Changing a nanobody against a zinc-binding domain protein

The target is a reverse transcriptase zinc-binding domain-containing protein from Paniceae, or possibly one domain of it.

Target sequence: MEDIGHIFVSCPRAREVWRRLGILPGMEICTYPWLVGRSLGLPSSTHMDVVLLILWHIWKARNAAIFDKHVMSSADVLRRTTQDMDSWRCRYKRYAEEWDVWRGYIAGCI

Starting nanobody, numbered sequentially along the chain: EVQLLESGGGEVQPGGSLRLSCAASGFTVSNYNMHWYRQAPGKQREWVSTIQYNGRLIYAESVKGRFTISRDNAKNTLYLQMSSLRAEDTAVYYCARGADFYGSPEVWGQGTLVTVKP

Computed backbone of the complex, before any changes:
Amino acid sequence: MEDIGHIFVSCPRAREVWRRLGILPGMEICTYPWLVGRSLGLPSSTHMDVVLLILWHIWKARNAAIFDKHVMSSADVLRRTTQDMDSWRCRYKRYAEEWDVWRGYIAGCI
Amino acid sequence: EVQLLESGGGEVQPGGSLRLSCAASGFTVSNYNMHWYRQAPGKQREWVSTIQYNGRLIYAESVKGRFTISRDNAKNTLYLQMSSLRAEDTAVYYCARGADFYGSPEVWGQGTLVTVKP
């Protein structure tokens, strides 16, 4: 039985995003897609929020391809993620350092 | 037992070069994303560079073009070649292994001090 984690990891568009981030194909077996990327070794305190933001931009990229016939690259997905991370940083004042580690890593993968 | 041991830190003049080493034991470095971080006095820990399991190299903007991350799989060792060093590069440098998907925490070395004299 496929779960949401497999769908978001197995989708070709999503797989390219995760490969840019250094996630091994097939290594992550998750019930919940927001747990993807534990193998990156990045701060756990902000992990779920960052991964959910990445998944949000993957979803938007799929919608753009389907409804607007606009193809977004995996680099564009990550770039838009970092832009939202910059906009949302003030929400994460308690974990600002951890947020910035994730932001720098993702930016390095663009 | 998983261990990381950094070495190669020291004092250097601006514009100089150093090579940091991180000897790994208890795991194979090429199976993991491996990172360098640094922490300057009074500042928060900052990500510097990563070599991903697939060999892709990524760098923080502040070190791009000056630092090179590499690994030697035969020696199970991670390296950071630093050149064109500046005063702001003064920090304790740490190597780190990414956590595995089973939820094991990241593994950190003890750190090696790099001092760039003004």

All structures and binding changes here are computed predictions, not lab measurements.

Round one makes the replacement D100K in the binder's CDR3 loop, where the aspartate only grazes target S39. Predicted affinity falls relative to the starting design, which remains the running best. The variant cannot be placed reliably on the target. One possible reason is that lysine brings positive charge close to target R38.

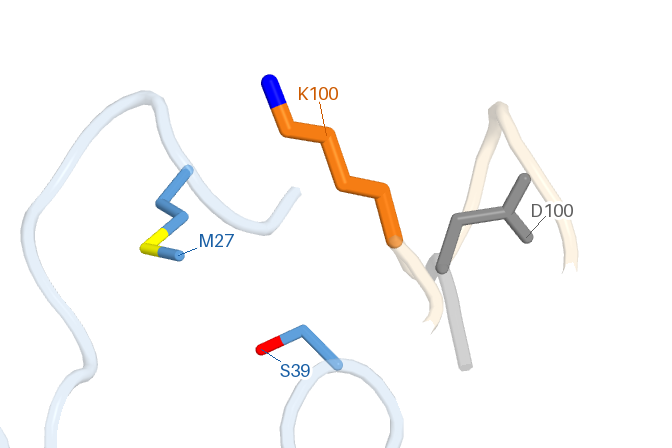
D100K with target M27 and S39, showing the old side chain in gray, the new one in orange and target residues in blue. These views use one predicted model apiece and draw its polar contacts as dashes; some don't hold up in repeat predictions, and the text doesn't count them.

Round two combines H35L in CDR1 with G103E and E106S in CDR3. Binder H35 hydrogen-bonds to the backbone of target L40, binder G103 has no stable contact, and binder E106 brushes target G41. Together the replacements make a better predicted binder, and all are carried forward. The leucine rests against target L40 and G41, and binder N33 gains a hydrogen bond to the backbone of target S39. Neither new CDR3 residue holds a contact, so hydrophobic packing is a plausible explanation, though the leucine is not tested alone.

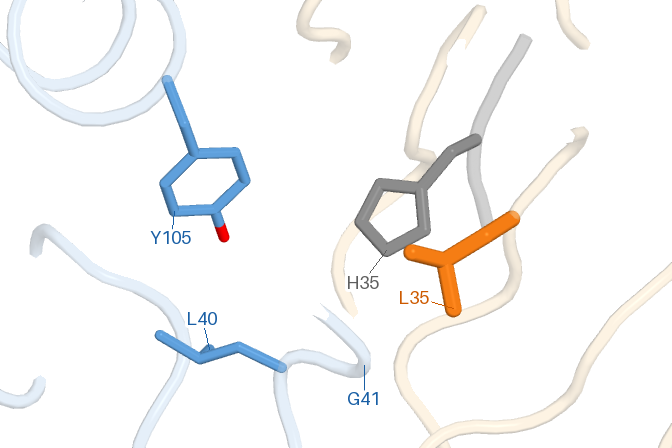
H35L with target L40, G41 and Y105.

Round three tries I58V in CDR2, where the isoleucine lies against target Y105, G108 and C109. Modelled affinity climbs, and V58 joins the running best. Valine, one carbon smaller, keeps the contacts with G108 and C109 but here loses Y105. It may fit this helix surface with less crowding.

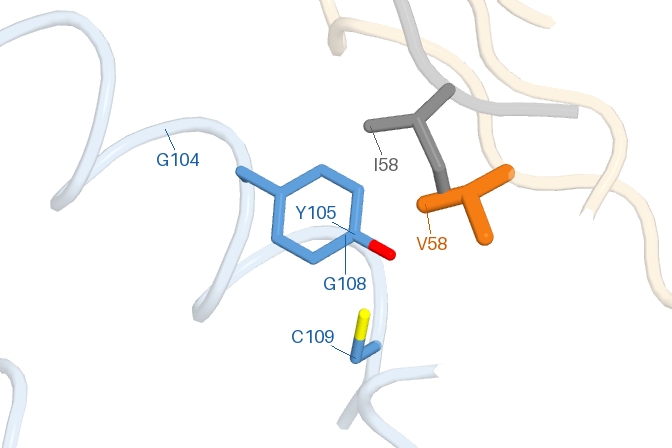
I58V with target G104, Y105, G108 and C109.

Round four makes P105Q in CDR3, replacing a proline in faint contact with target R38. The computed verdict is an improved binder, so Q105 is kept. The glutamine has no lasting contact itself, but the backbone of binder E103 now hydrogen-bonds to target R38. Proline restricts backbone shape, and removing it may let the loop settle more comfortably.

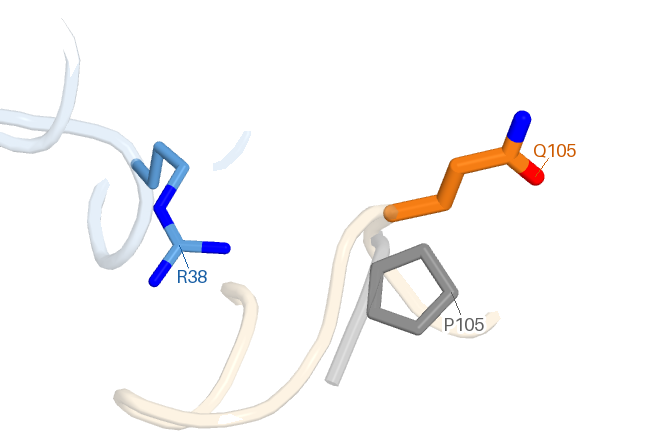
P105Q with target R38.

Round five changes CDR3 with Y102W, S104Y and Q105P. Of the outgoing residues, only S104 reaches the target, touching its R38 lightly. Predicted affinity falls, and the set is dropped. The tryptophan lies against target Y32 and L35, while the tyrosine and proline skim R38. Added packing is therefore no guarantee of a gain. Given round four, the returning proline is a reasonable suspect, but the effects are not separated here.

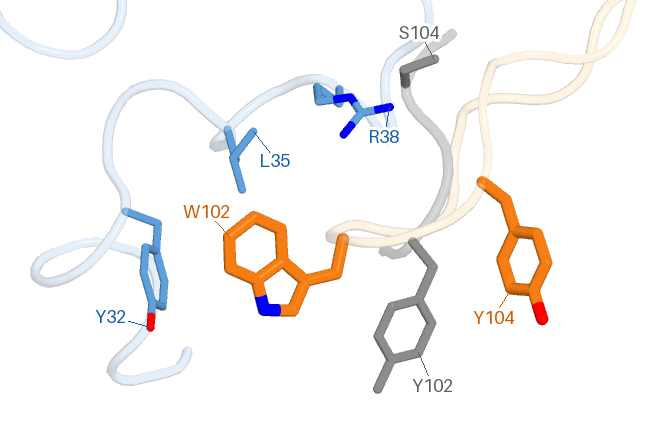
Y102W and S104Y with target Y32, L35 and R38.

Round six takes Y102W alone, at a CDR3 position where tyrosine has no consistent target partner. This gives an equivalent predicted binder, and Y102 stays. The tryptophan finds no partner either, which suggests that its packing in round five depends on the accompanying replacements, and that it does not cause that loss by itself.

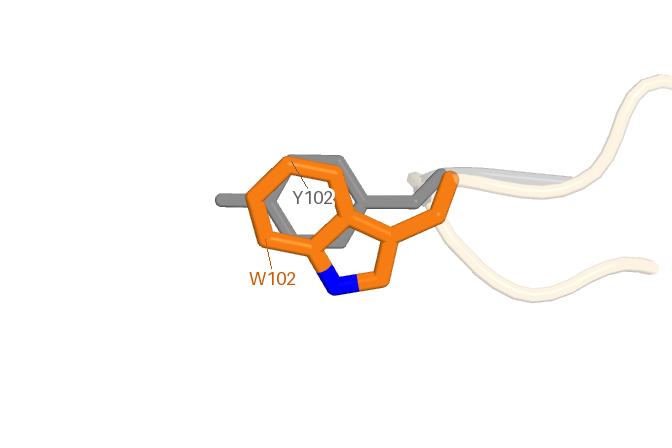
Y102W, with no target residue near enough to draw.

Round seven makes A99G in CDR3. The alanine sits against target R38, and their backbones share a hydrogen bond. Expected affinity is preserved, and the running best keeps A99. Glycine only brushes target R38 and S39, and binder E103 loses its bond to R38. However, binder F101, Y102 and S104 pick up contacts with target V36, Y32 and R38, respectively. A more flexible loop seems to trade one set of contacts for another.

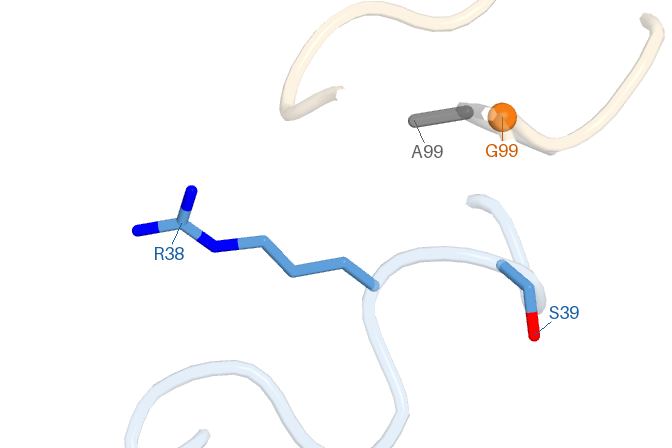
A99G with target R38 and S39.

Round eight tries Q52K in CDR2. The glutamine hydrogen-bonds to target Y105 and the backbone of target R20 and L21, and rests on the neighboring G22. The predicted verdict is a severely impaired binder, so Q52 stays. No dependable binding arrangement emerges. Glutamine's amide can both donate and accept hydrogen bonds, whereas lysine's side chain only donates, so the replacement probably breaks this network while placing positive charge near target R19 and R20.

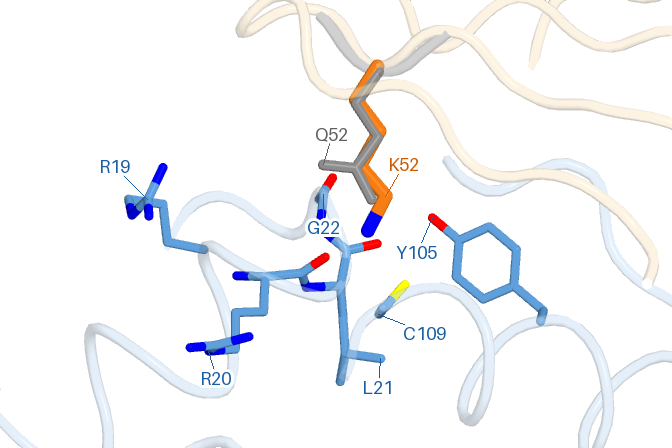
Q52K laid onto the earlier design's pose, with target R19, R20, L21, G22 and Y105.

Round nine makes Y53I in CDR2, where the tyrosine covers target G22 and L24. Computed affinity stays level, and the replacement is not adopted. Isoleucine retains only the contact with L24. Some hydrophobic bulk against that leucine appears sufficient, even without an aromatic ring.

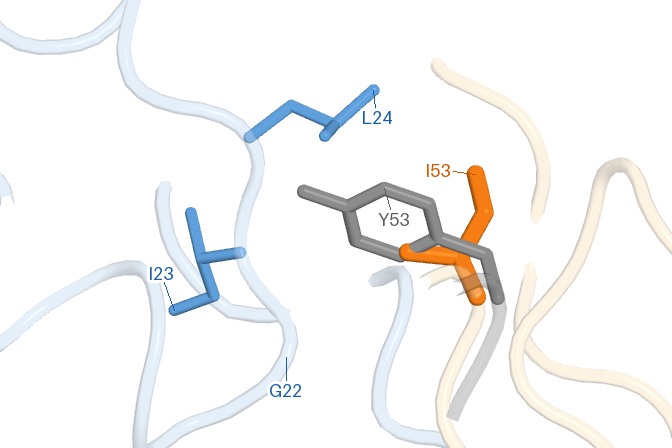
Y53I with target G22, I23 and L24.

Round ten combines N33L in CDR1 with T50M and Y53L in CDR2. The asparagine hydrogen-bonds to the backbone of target G22 and S39, the threonine leans on target Y105, and the tyrosine meets target G22 and L24. The result is a far poorer predicted binder, which is discarded. Its position on the target is uncertain. Leucine cannot make asparagine's side-chain hydrogen bonds, and methionine may crowd Y105, but the loss cannot be assigned to any one replacement.

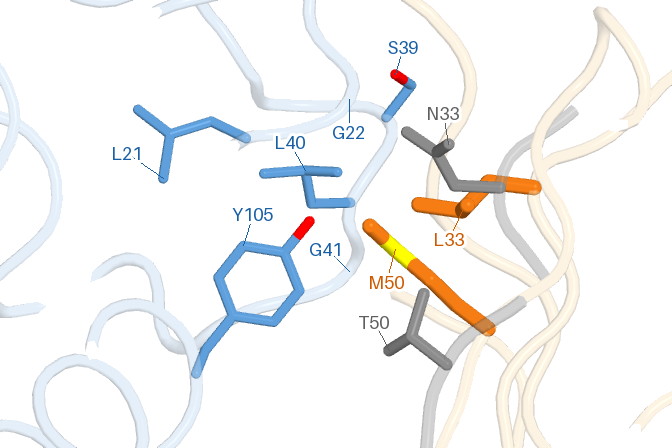
N33L and T50M with target G22, S39, L40 and Y105.

Round eleven tries S104E in CDR3, where the serine just reaches target R38. Modelled affinity is preserved, and S104 remains. The glutamate hydrogen-bonds to R38 through its own backbone. No salt bridge appears, which may be why the opposite charges bring no gain.

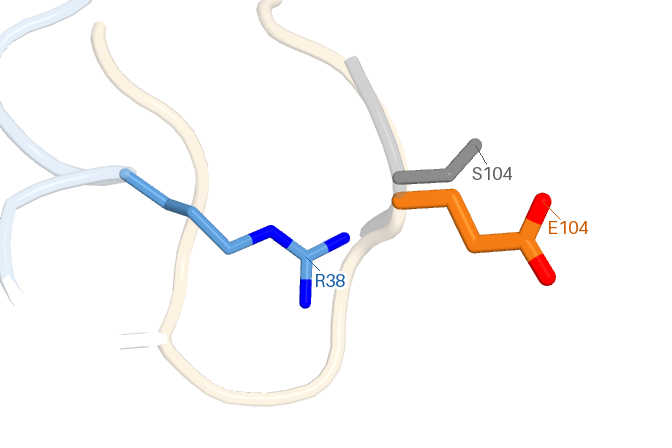
S104E with target R38.

Round twelve brings together T50L and Y53H in CDR2 and D100Q in CDR3. The threonine contacts target Y105 and the tyrosine target G22 and L24, while the aspartate now has no regular partner. The computed verdict is a greatly impaired binder, and none is kept. There is no trustworthy complex from which to read a cause. Leucine may be too bulky beside Y105, or the lost negative charge may matter, and the histidine cannot be ruled out.

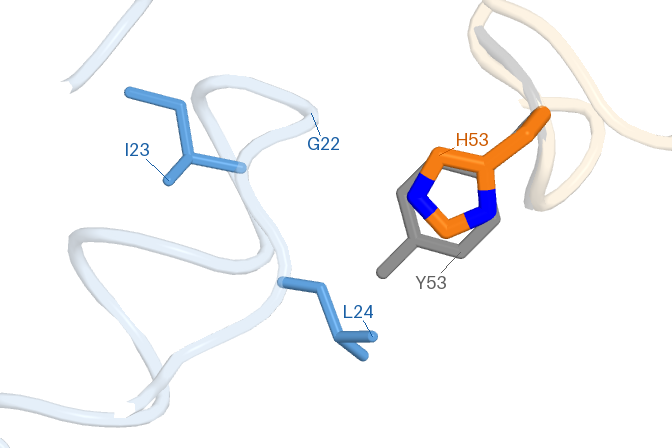
Y53H laid onto the earlier design's pose, with target G22, I23 and L24.

Round thirteen makes N33S in CDR1 with T50S and R56K in CDR2. The asparagine bridges the backbone of target G22 and S39, and the threonine meets target Y105. The arginine lies against target R20, close to the positive charges of that residue and R19, and hydrogen-bonds to the backbone of target C109. Predicted affinity falls sharply, leaving the running best unchanged. The variant finds no convincing placement. Each replacement is conservative but shortens a side chain, so together they may leave several partners out of reach.

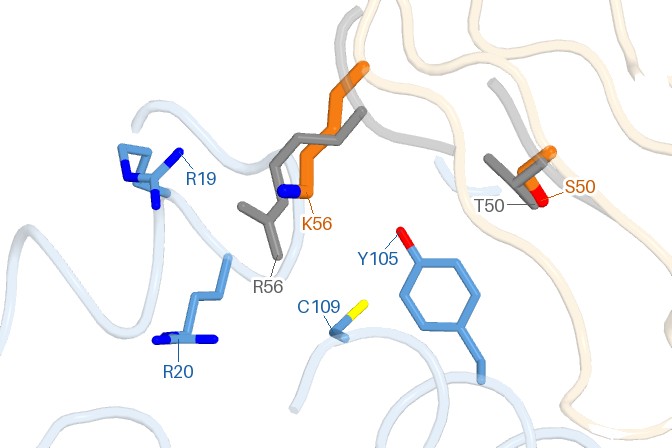
R56K and T50S with target R19, R20, Y105 and C109.

Round fourteen tries Y102F, removing the hydroxyl from a CDR3 tyrosine without a stable target contact. The binder is predicted to be equivalent, and Y102 is retained. Phenylalanine also stays unengaged, which probably explains why these aromatic residues are interchangeable as single replacements.

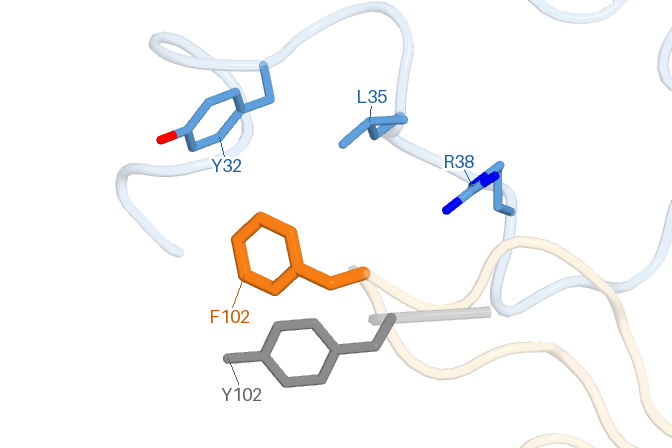
Y102F with target Y32, L35 and R38.

Round fifteen makes E103G in CDR3, where the glutamate's backbone hydrogen-bonds to target R38. Expected affinity holds, and E103 stays. Glycine only grazes R38, while binder Y102 gains a hydrogen bond to target E28, perhaps in compensation. The glutamate looks dispensable, at least in this background.

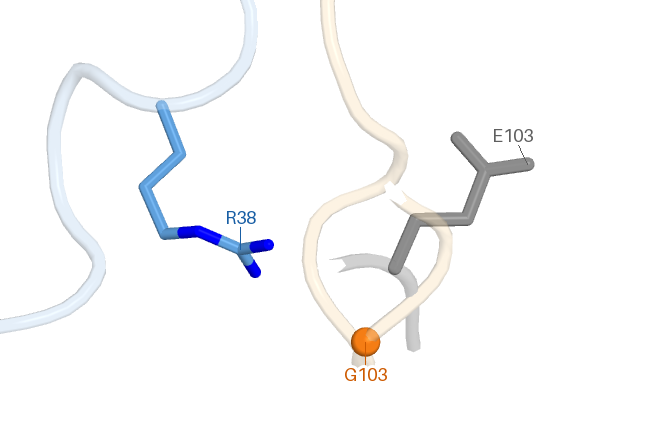
E103G with target R38.

Round sixteen tries A99L in CDR3, where the alanine lies against target R38 and bonds to it backbone to backbone. The predicted verdict is an equivalent binder, so A99 remains. Leucine keeps both interactions, and its extra bulk apparently finds nothing more to touch.

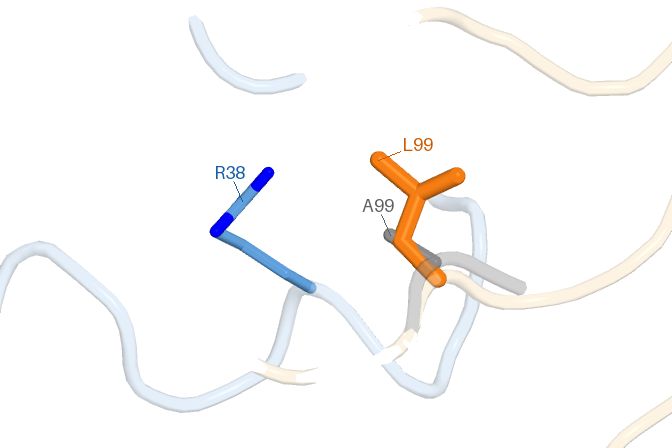
A99L with target R38.

The overall best is the design from round four, carrying H35L, I58V, G103E, P105Q and E106S. It is predicted to bind far better than the starting nanobody, with moderate confidence in the modelled interface.

Final sequence: EVQLLESGGGEVQPGGSLRLSCAASGFTVSNYNMLWYRQAPGKQREWVSTIQYNGRLVYAESVKGRFTISRDNAKNTLYLQMSSLRAEDTAVYYCARGADFYESQSVWGQGTLVTVKP

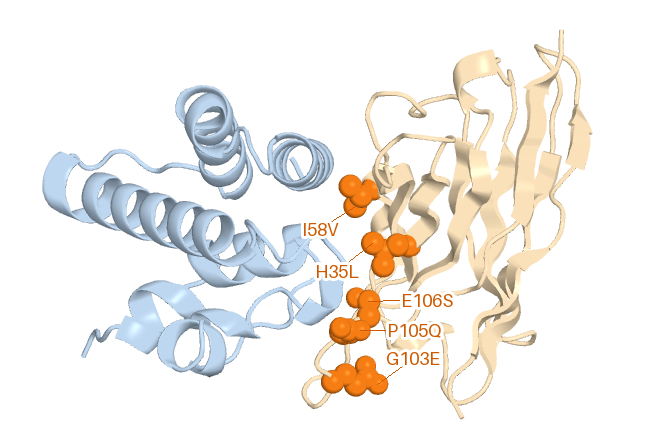
The whole final complex, with the target in pale blue, the binder in pale orange and side chains that differ from the start as orange spheres.

The predictions favor a binder whose polar side chains reach the target's exposed backbone. Binder Q52 is the clearest case, linking target R20 and L21 with Y105. Binder N33, T50 and R56 also look worth keeping, though that evidence comes only from combined replacements. Binder Y37, Q44 and N54 add hydrogen bonds to target G41, E97 and R19, respectively, but their importance is untested.

Around this polar network, the predictions favor hydrophobic contact: binder W47, T50 and a compact V58 along the target helix bearing Y105, binder L35 against target L40, and tyrosine or isoleucine at position 53 against target L24. CDR3 meets target R38 largely through its backbone and tolerates the single replacements tried at 99, 102, 103 and 104. The choices to avoid are lysine at binder positions 52 or 100, proline at 105, and changing several of the contacts at 33, 50, 53 and 56 at once.